Interviewer: The target is the YqgU-like 6-bladed beta-propeller domain-containing protein from Listeria fleischmannii: MIQAKKGKSTVFIKYNIFSGKEKSILTMNSLISDVQLSPDSTQFLVYAIQNDDKVNLSVYQSSDGSMVMSKDMEPMSANFYWNPESVNKIMMIIFDQNFAYSAHLIDTETNELKKISTTSPFVSWYSDNLYVVNHKDLQNELGNLYLEDSRDQEPESLIVANILQFAVSHNVLLTTERSANSKEVTYDFRTIGFQTIYKYQMPREYDELGTFIPYFDVNFTDKIFLTFEPYESKR

The starting design is a 74-residue minibinder: EPEKLPVRAITEDGEEVEGNLAEVNNQYVLMLYYKDLPIPKVAPQPSLRELIRKQRVKELEITRPDGSIQRVEL

In silico complex, binder last:
Amino acid sequence: MIQAKKGKSTVFIKYNIFSGKEKSILTMNSLISDVQLSPDSTQFLVYAIQNDDKVNLSVYQSSDGSMVMSKDMEPMSANFYWNPESVNKIMMIIFDQNFAYSAHLIDTETNELKKISTTSPFVSWYSDNLYVVNHKDLQNELGNLYLEDSRDQEPESLIVANILQFAVSHNVLLTTERSANSKEVTYDFRTIGFQTIYKYQMPREYDELGTFIPYFDVNFTDKIFLTFEPYESKR
Amino acid sequence: EPEKLPVRAITEDGEEVEGNLAEVNNQYVLMLYYKDLPIPKVAPQPSLRELIRKQRVKELEITRPDGSIQRVEL
């Protein structure tokens, strides 16, 4: 899906990269604060300014632009995290002007918000109900990753300690870590119980801080794990 | 409540933008108040250098509580 601006309006276009055909599916005149495609690409959200007193969160079908939900809210800074396994589930993190935050689960089928408690406003969904949070030590910039459950106020569980960076995709957790020989950064891919399924090292001169996040994907049915390294000769 | 610090940012496009910086859960959060957007953008990052890179800011001027000025550049 491609967002294009024409004059004072925004046009959302479905574009087939193989055929080159495009189809306009939605046109808006609102000032857009955020746009996100769902992980399965079947829906997209728009966070837009209605007026000085209201913002609107709306969700649309990618296929034809039909509305799934719409909700007017107070004008607050918000981040949205779409659940990778449930297209109708979105976590919304709202900051006020004093940097206090609140976390909410949005059910786009019922148009309901439920306030939840998280230990951090910076979350990454891992699965349908579980998300990962990172607690960084600013003095050494190493992080500790914890797993939390969105359904209840259960205790968080430490899953990986002393990481540089992380990413989550398709129930695979990537962490980057400083290798023992200090000349390399370790890329560690984990699933099921957060045990390593694949890892490799990269010379520090290519990514000294471990900030490069490669594409990766998993097919659990065929037991295939796919990733791309910057230099394929280093696999 | 997190302590917020006034900032002045110069974006990669040369725009001068006012905002606030805070430390939340051991991460830096930057709110920039763009003239064309009535709600501030929020960009949480683990370090000030990553923060200004992600916000497409080339210079960030932070006013500390004692009145001193801290500058961060890429």

Where do they meet?

Designer: Binder strand residues, including Val24, Val29, Met31, Val42 and Pro44, cover an aromatic patch formed by target Phe95, Phe99 and Phe122. A binder loop carrying Ile39 rests against target Ile49, Pro75 and Met76. These complexes are modeled, so every structure and binding outcome is a prediction, not a measurement.

Interviewer: What happens with the binder swaps E23Y, N26Y and V42Y?

Designer: Predicted affinity decreases sharply, so the start remains our reference, the best design so far. Originally, binder Glu23 touches target Leu138, Asn26 hydrogen-bonds to target Lys136, and Val42 meets target Ser77 and Phe95. The tyrosines may be too bulky, but the variant cannot be placed reliably.

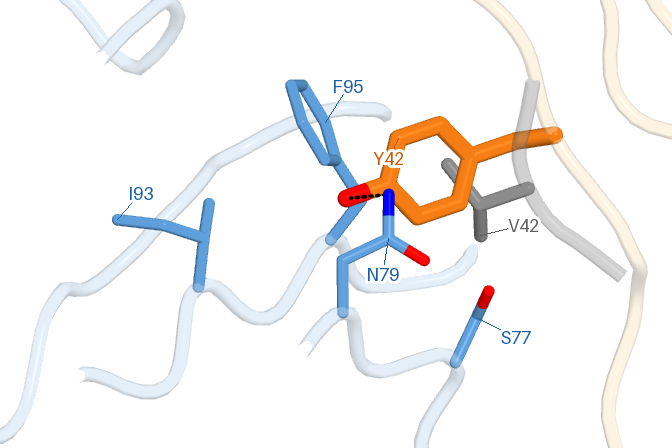
V42Y near target Ser77, Asn79 and Phe95, with the old side chain gray, the new one orange and target residues blue. Each close-up shows one of several predicted models, with close polar atoms joined by dashes; only those that persist from model to model count as bonds in the text.

Interviewer: And Y28R, I39M and P46D?

Designer: This design ranks better and becomes the reference. Binder Met39 keeps isoleucine's partners, Arg28 and Asp46 only graze the target, and Gln27 gains a hydrogen bond to target Asn134's backbone. No single swap can take the credit.

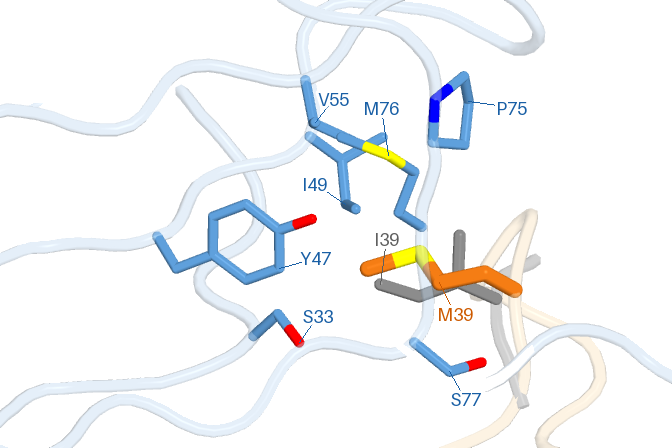
I39M among target Tyr47, Ile49, Val55, Pro75 and Met76.

Interviewer: What about reverting one, with M39I?

Designer: Predicted affinity increases, making this the reference. The binder shifts, and its Ile39 keeps target Tyr47, Ile49, Pro75 and Met76 while leaving Val55. The stiffer, branched side chain may fit this pose better, which suggests the previous gain came from the other swaps.

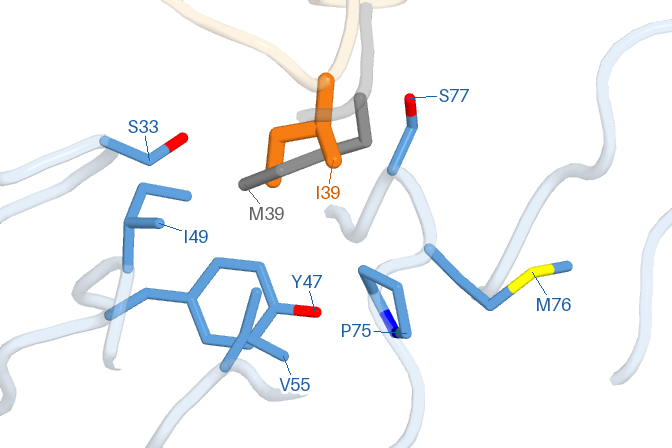
M39I among target Tyr47, Ile49, Pro75 and Met76.

Interviewer: How do L30T, P44L and R71N fare?

Designer: They rank far worse. Binder Leu44 reaches target Phe95 as well as Phe122, and the pose moves. Binder positions 30 and 71 make no lasting target contact, so effects on the fold are also possible.

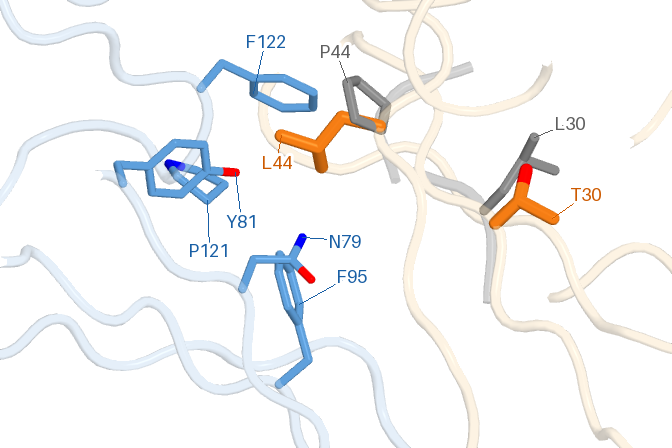
P44L and L30T, with target Phe95, Pro121 and Phe122.

Interviewer: And a round of A22W, V42W and L48V?

Designer: It is predicted to bind far more weakly, with no trustworthy pose. In the reference, binder Ala22 lies against target Phe99, while Val42 touches target Phe95 and bonds through its backbone to target Asn79. Tryptophan may overfill those spaces.

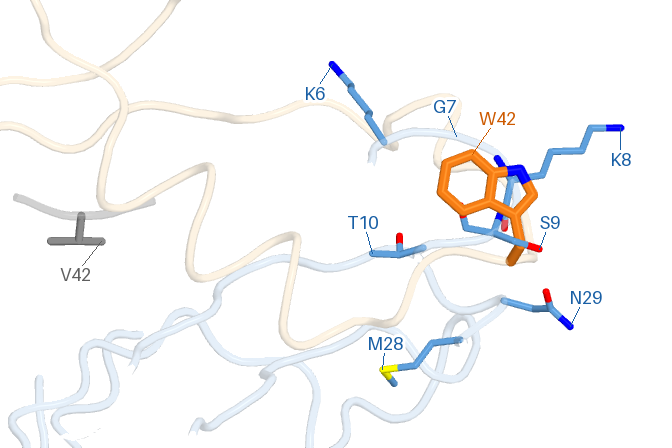
V42W, with the variant laid onto the earlier design's pose, near target Lys6, Lys8 and Met28.

Interviewer: What do R28M, K41H and L48E do?

Designer: They underperform badly in silico. Beforehand, binder Arg28 touches target Leu138 and Lys41 hydrogen-bonds to target Ser33's backbone. The new placement is too uncertain to show what survives.

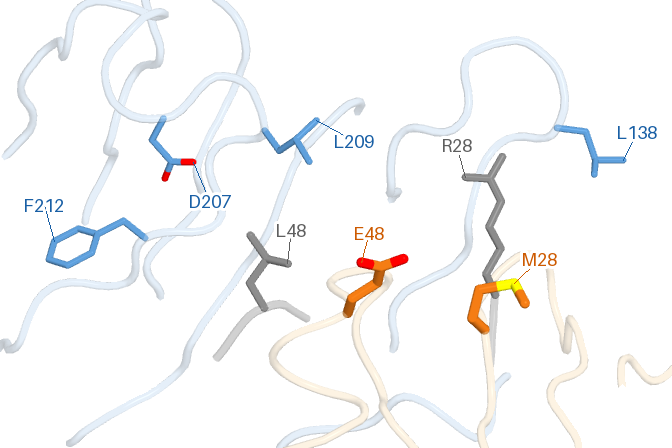
R28M and L48E, with target Leu138, Asp207, Leu209 and Phe212.

Interviewer: And E23Q, L37V and P40D?

Designer: Predicted affinity decreases greatly, and no dependable pose emerges. In the reference, binder Leu37 meets target Leu31, and Pro40's backbone bonds to target Ser77. Losing proline's rigidity might loosen that loop.

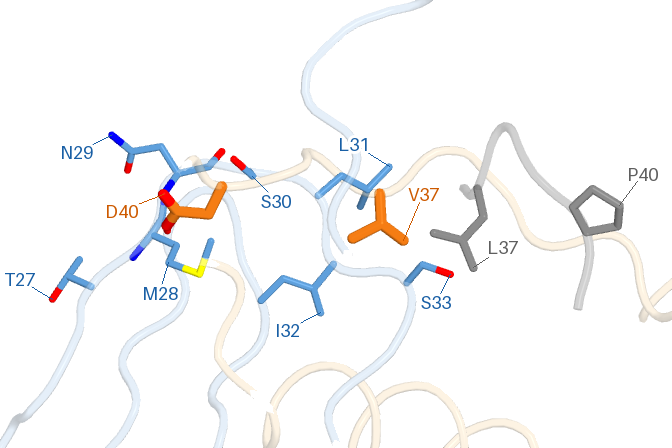
L37V and P40D, with the variant laid onto the earlier design's pose, near target Ser30, Leu31 and Ser33.

Interviewer: How about E23L, V29E and I39L?

Designer: That design is predicted to bind far worse, and its contacts are uncertain. Binder Val29 normally sits against target Phe99 and Phe122, where burying a charge would probably be costly, though this round doesn't isolate it.

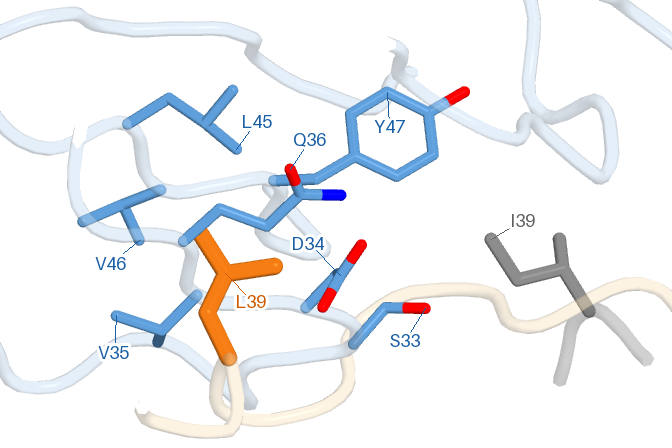
I39L, with the variant laid onto the earlier design's pose, near target Ser33, Val35 and Tyr47.

Interviewer: What comes of K4T, E23M and K41H?

Designer: They rank much worse, and the binder shifts. Its Thr4 keeps target Phe99 but loses lysine's hydrogen bonds to target Gln97 and Asn98. Binder Met23 only brushes target Leu138, and His41 lacks the bond to target Ser33. These losses may add up.

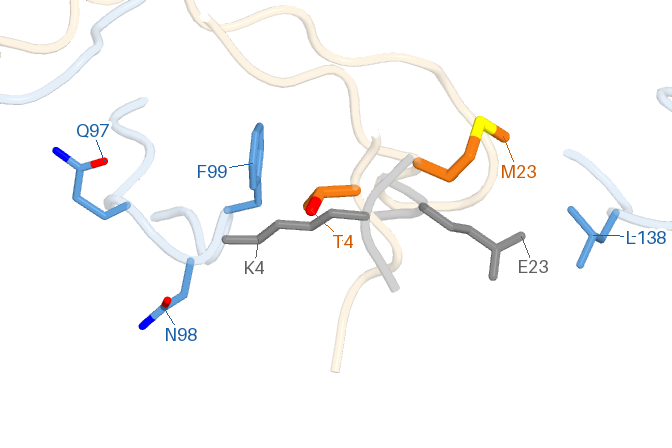
K4T and E23M, with target Gln97, Asn98, Phe99 and Leu138.

Interviewer: And L48M alone?

Designer: Predicted affinity decreases steeply. Neither side chain at this binder helix position holds a target contact, and contacts elsewhere actually grow, so they don't explain the result.

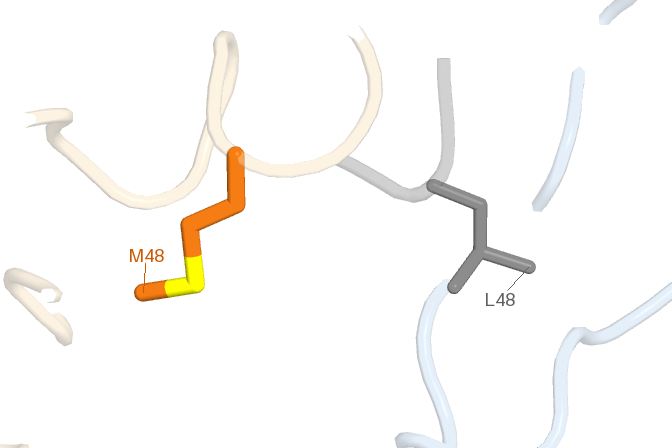
L48M, with the old binder laid onto the new pose and no target residue close enough to draw.

Interviewer: What about D36E, P44A and Q45A?

Designer: This design is predicted to bind more tightly and becomes the reference. Binder Ala44 keeps target Phe122, while Glu36 and Ala45 make only glancing contact. The pose shifts, and binder Asn26 gains packing against target His135 and Lys136, plus a backbone-to-backbone bond with the latter. That may outweigh losses such as binder Lys41's bond to target Ser33.

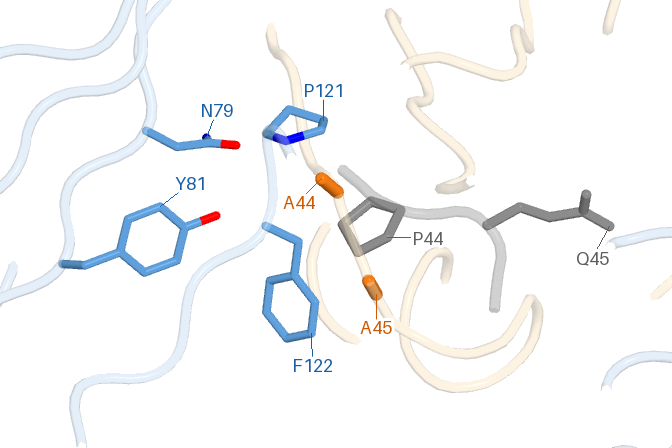
P44A and Q45A near target Asn79, Tyr81, Pro121 and Phe122.

Interviewer: How do K4L, I39M and I52M compare?

Designer: They rank about the same, so the reference stays. Binder Leu4 gives up the bond to target Gln97, Met39 adds target Val55, and Met52 skims target Leu209.

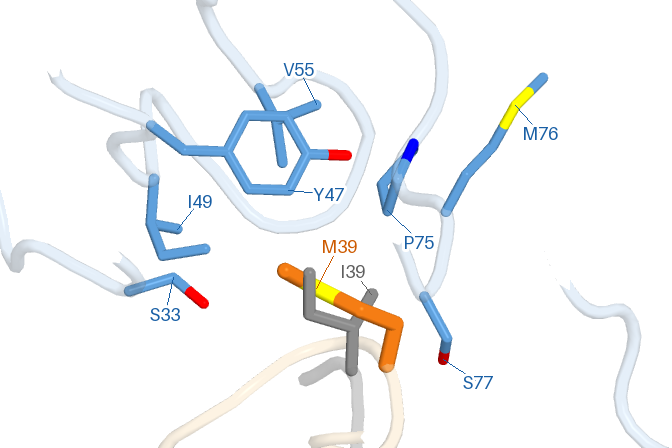
I39M beside target Ile49, Val55, Pro75 and Met76.

Interviewer: And N26G, Q27K and V42F?

Designer: The variant is predicted to bind worse. Each binder position loses hydrogen bonding: 26 to target Lys136, 27 to target Asn134, and 42 to target Asn79. Any of these could contribute.

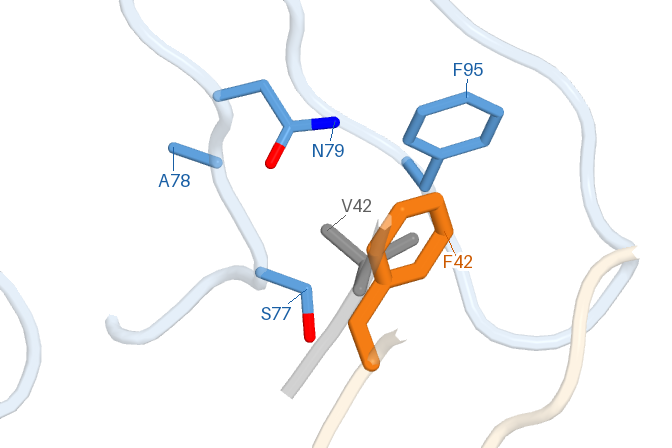
V42F beside target Ser77, Ala78, Asn79 and Phe95.

Interviewer: What happens with R28Y, A43S and A44P?

Designer: They underperform in silico. Binder Tyr28 loses arginine's salt bridge to target Glu141 and its contact with target Leu138. Binder Pro44 touches more of the aromatic patch, but Asn26 loses its backbone pairing with target Lys136, which may matter more.

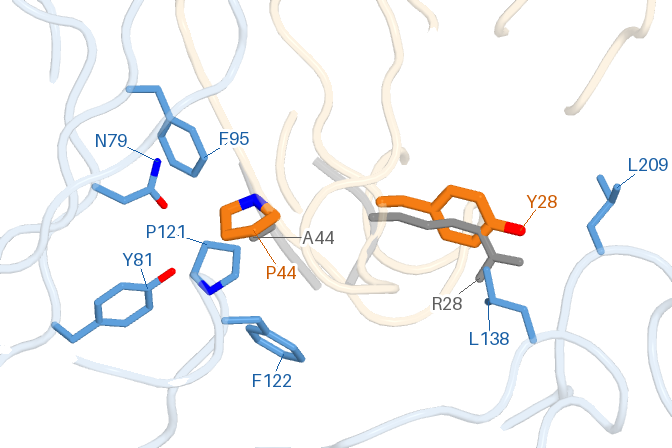
A44P and R28Y, with target Phe95, Pro121, Phe122 and Leu138.

Interviewer: And V42M by itself?

Designer: It is predicted to bind far more weakly. Binder Met42 still touches target Ser77 and Phe95, but loses target Ala78 and the backbone bond to Asn79 as the pose moves. Compact, strand-favoring valine probably lets the binder's backbone approach closely, consistent with the tyrosine, tryptophan and phenylalanine rounds.

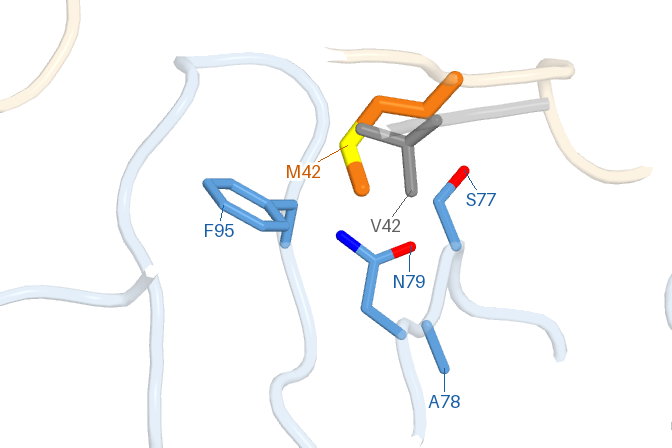
V42M beside target Ser77, Ala78, Asn79 and Phe95.

Interviewer: What does K4L do alone?

Designer: Predicted affinity is essentially unchanged, and the swap isn't kept. Binder Leu4 still rests on target Phe99, so lysine's bond to target Gln97 looks dispensable.

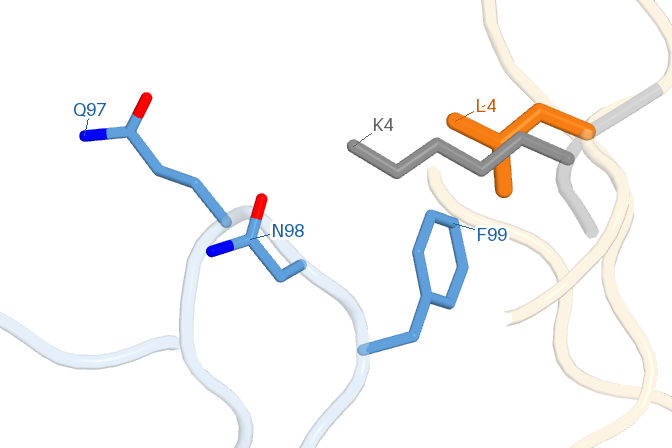
K4L near target Gln97, Asn98 and Phe99.

Interviewer: And I39M, I52M and L74R?

Designer: They rank about level with the reference, which stays. Binder Met39 again adds target Val55 without evident benefit, Met52 hardly reaches target Leu209, and position 74 still has no stable target contact.

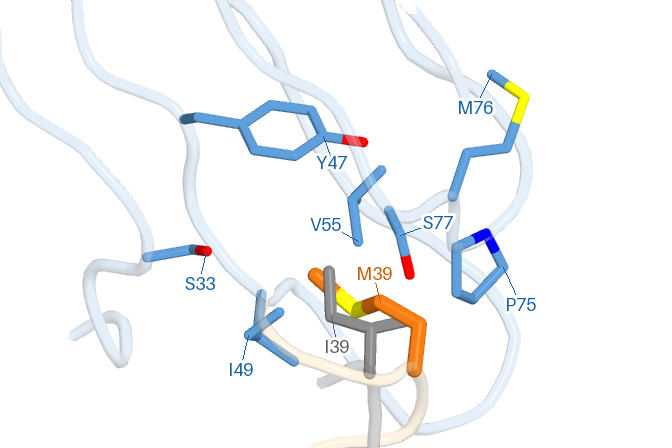
I39M among target Ile49, Val55, Pro75 and Met76.

Interviewer: How about R28Y, S47D and E50T?

Designer: The design is predicted to bind about as well, so the reference holds. Binder Tyr28 keeps target Leu138 without the salt bridge, and Asp47 loses serine's bond to target Gln165. Removing arginine's repulsion with target Lys136 may compensate. Binder Asn26's backbone pairing also disappears, so that bond alone seems not to decide the ranking.

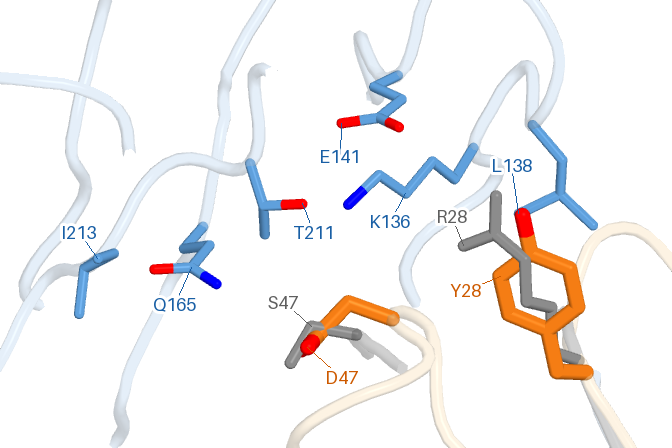
R28Y and S47D, with target Lys136, Leu138, Glu141 and Gln165.

Interviewer: Which design ranks best overall?

Designer: The one carrying Y28R, D36E, P44A, Q45A and P46D, which has a confidently modeled interface and is predicted to bind far better than the start: EPEKLPVRAITEDGEEVEGNLAEVNNQRVLMLYYKELPIPKVAAADSLRELIRKQRVKELEITRPDGSIQRVEL

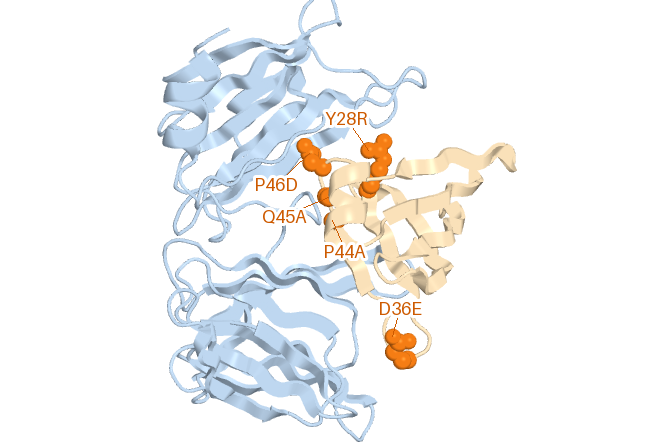
The whole final complex, with the target pale blue, the binder pale orange and side chains that differ from the start as orange spheres.

Interviewer: So what does this target want from a binder?

Designer: The predictions favor modestly sized hydrophobic side chains over target Phe95, Phe99 and Phe122, supplied by binder Ala22, Val24, Val29, Met31, Val42 and Ala44. Val42 has the clearest support, since every design with something larger there ranks worse. Against target Ile49, Pro75 and Met76, binder position 39 suits isoleucine, with methionine tolerated in some combinations.

Along the polar edge, the favored design uses binder Asn26, Gln27 and Asp46 to hydrogen-bond with target Asn134 and Lys136. Binder positions 4, 28 and 47 allow some variation. The predictions also favor keeping binder Leu48, although it has no steady target partner. They argue against bulk at binder position 42 and, less certainly because those swaps come in groups, against bulk at 22 or 44, charge at 29, or removing several hydrogen bonds around 26, 27 and 42 together.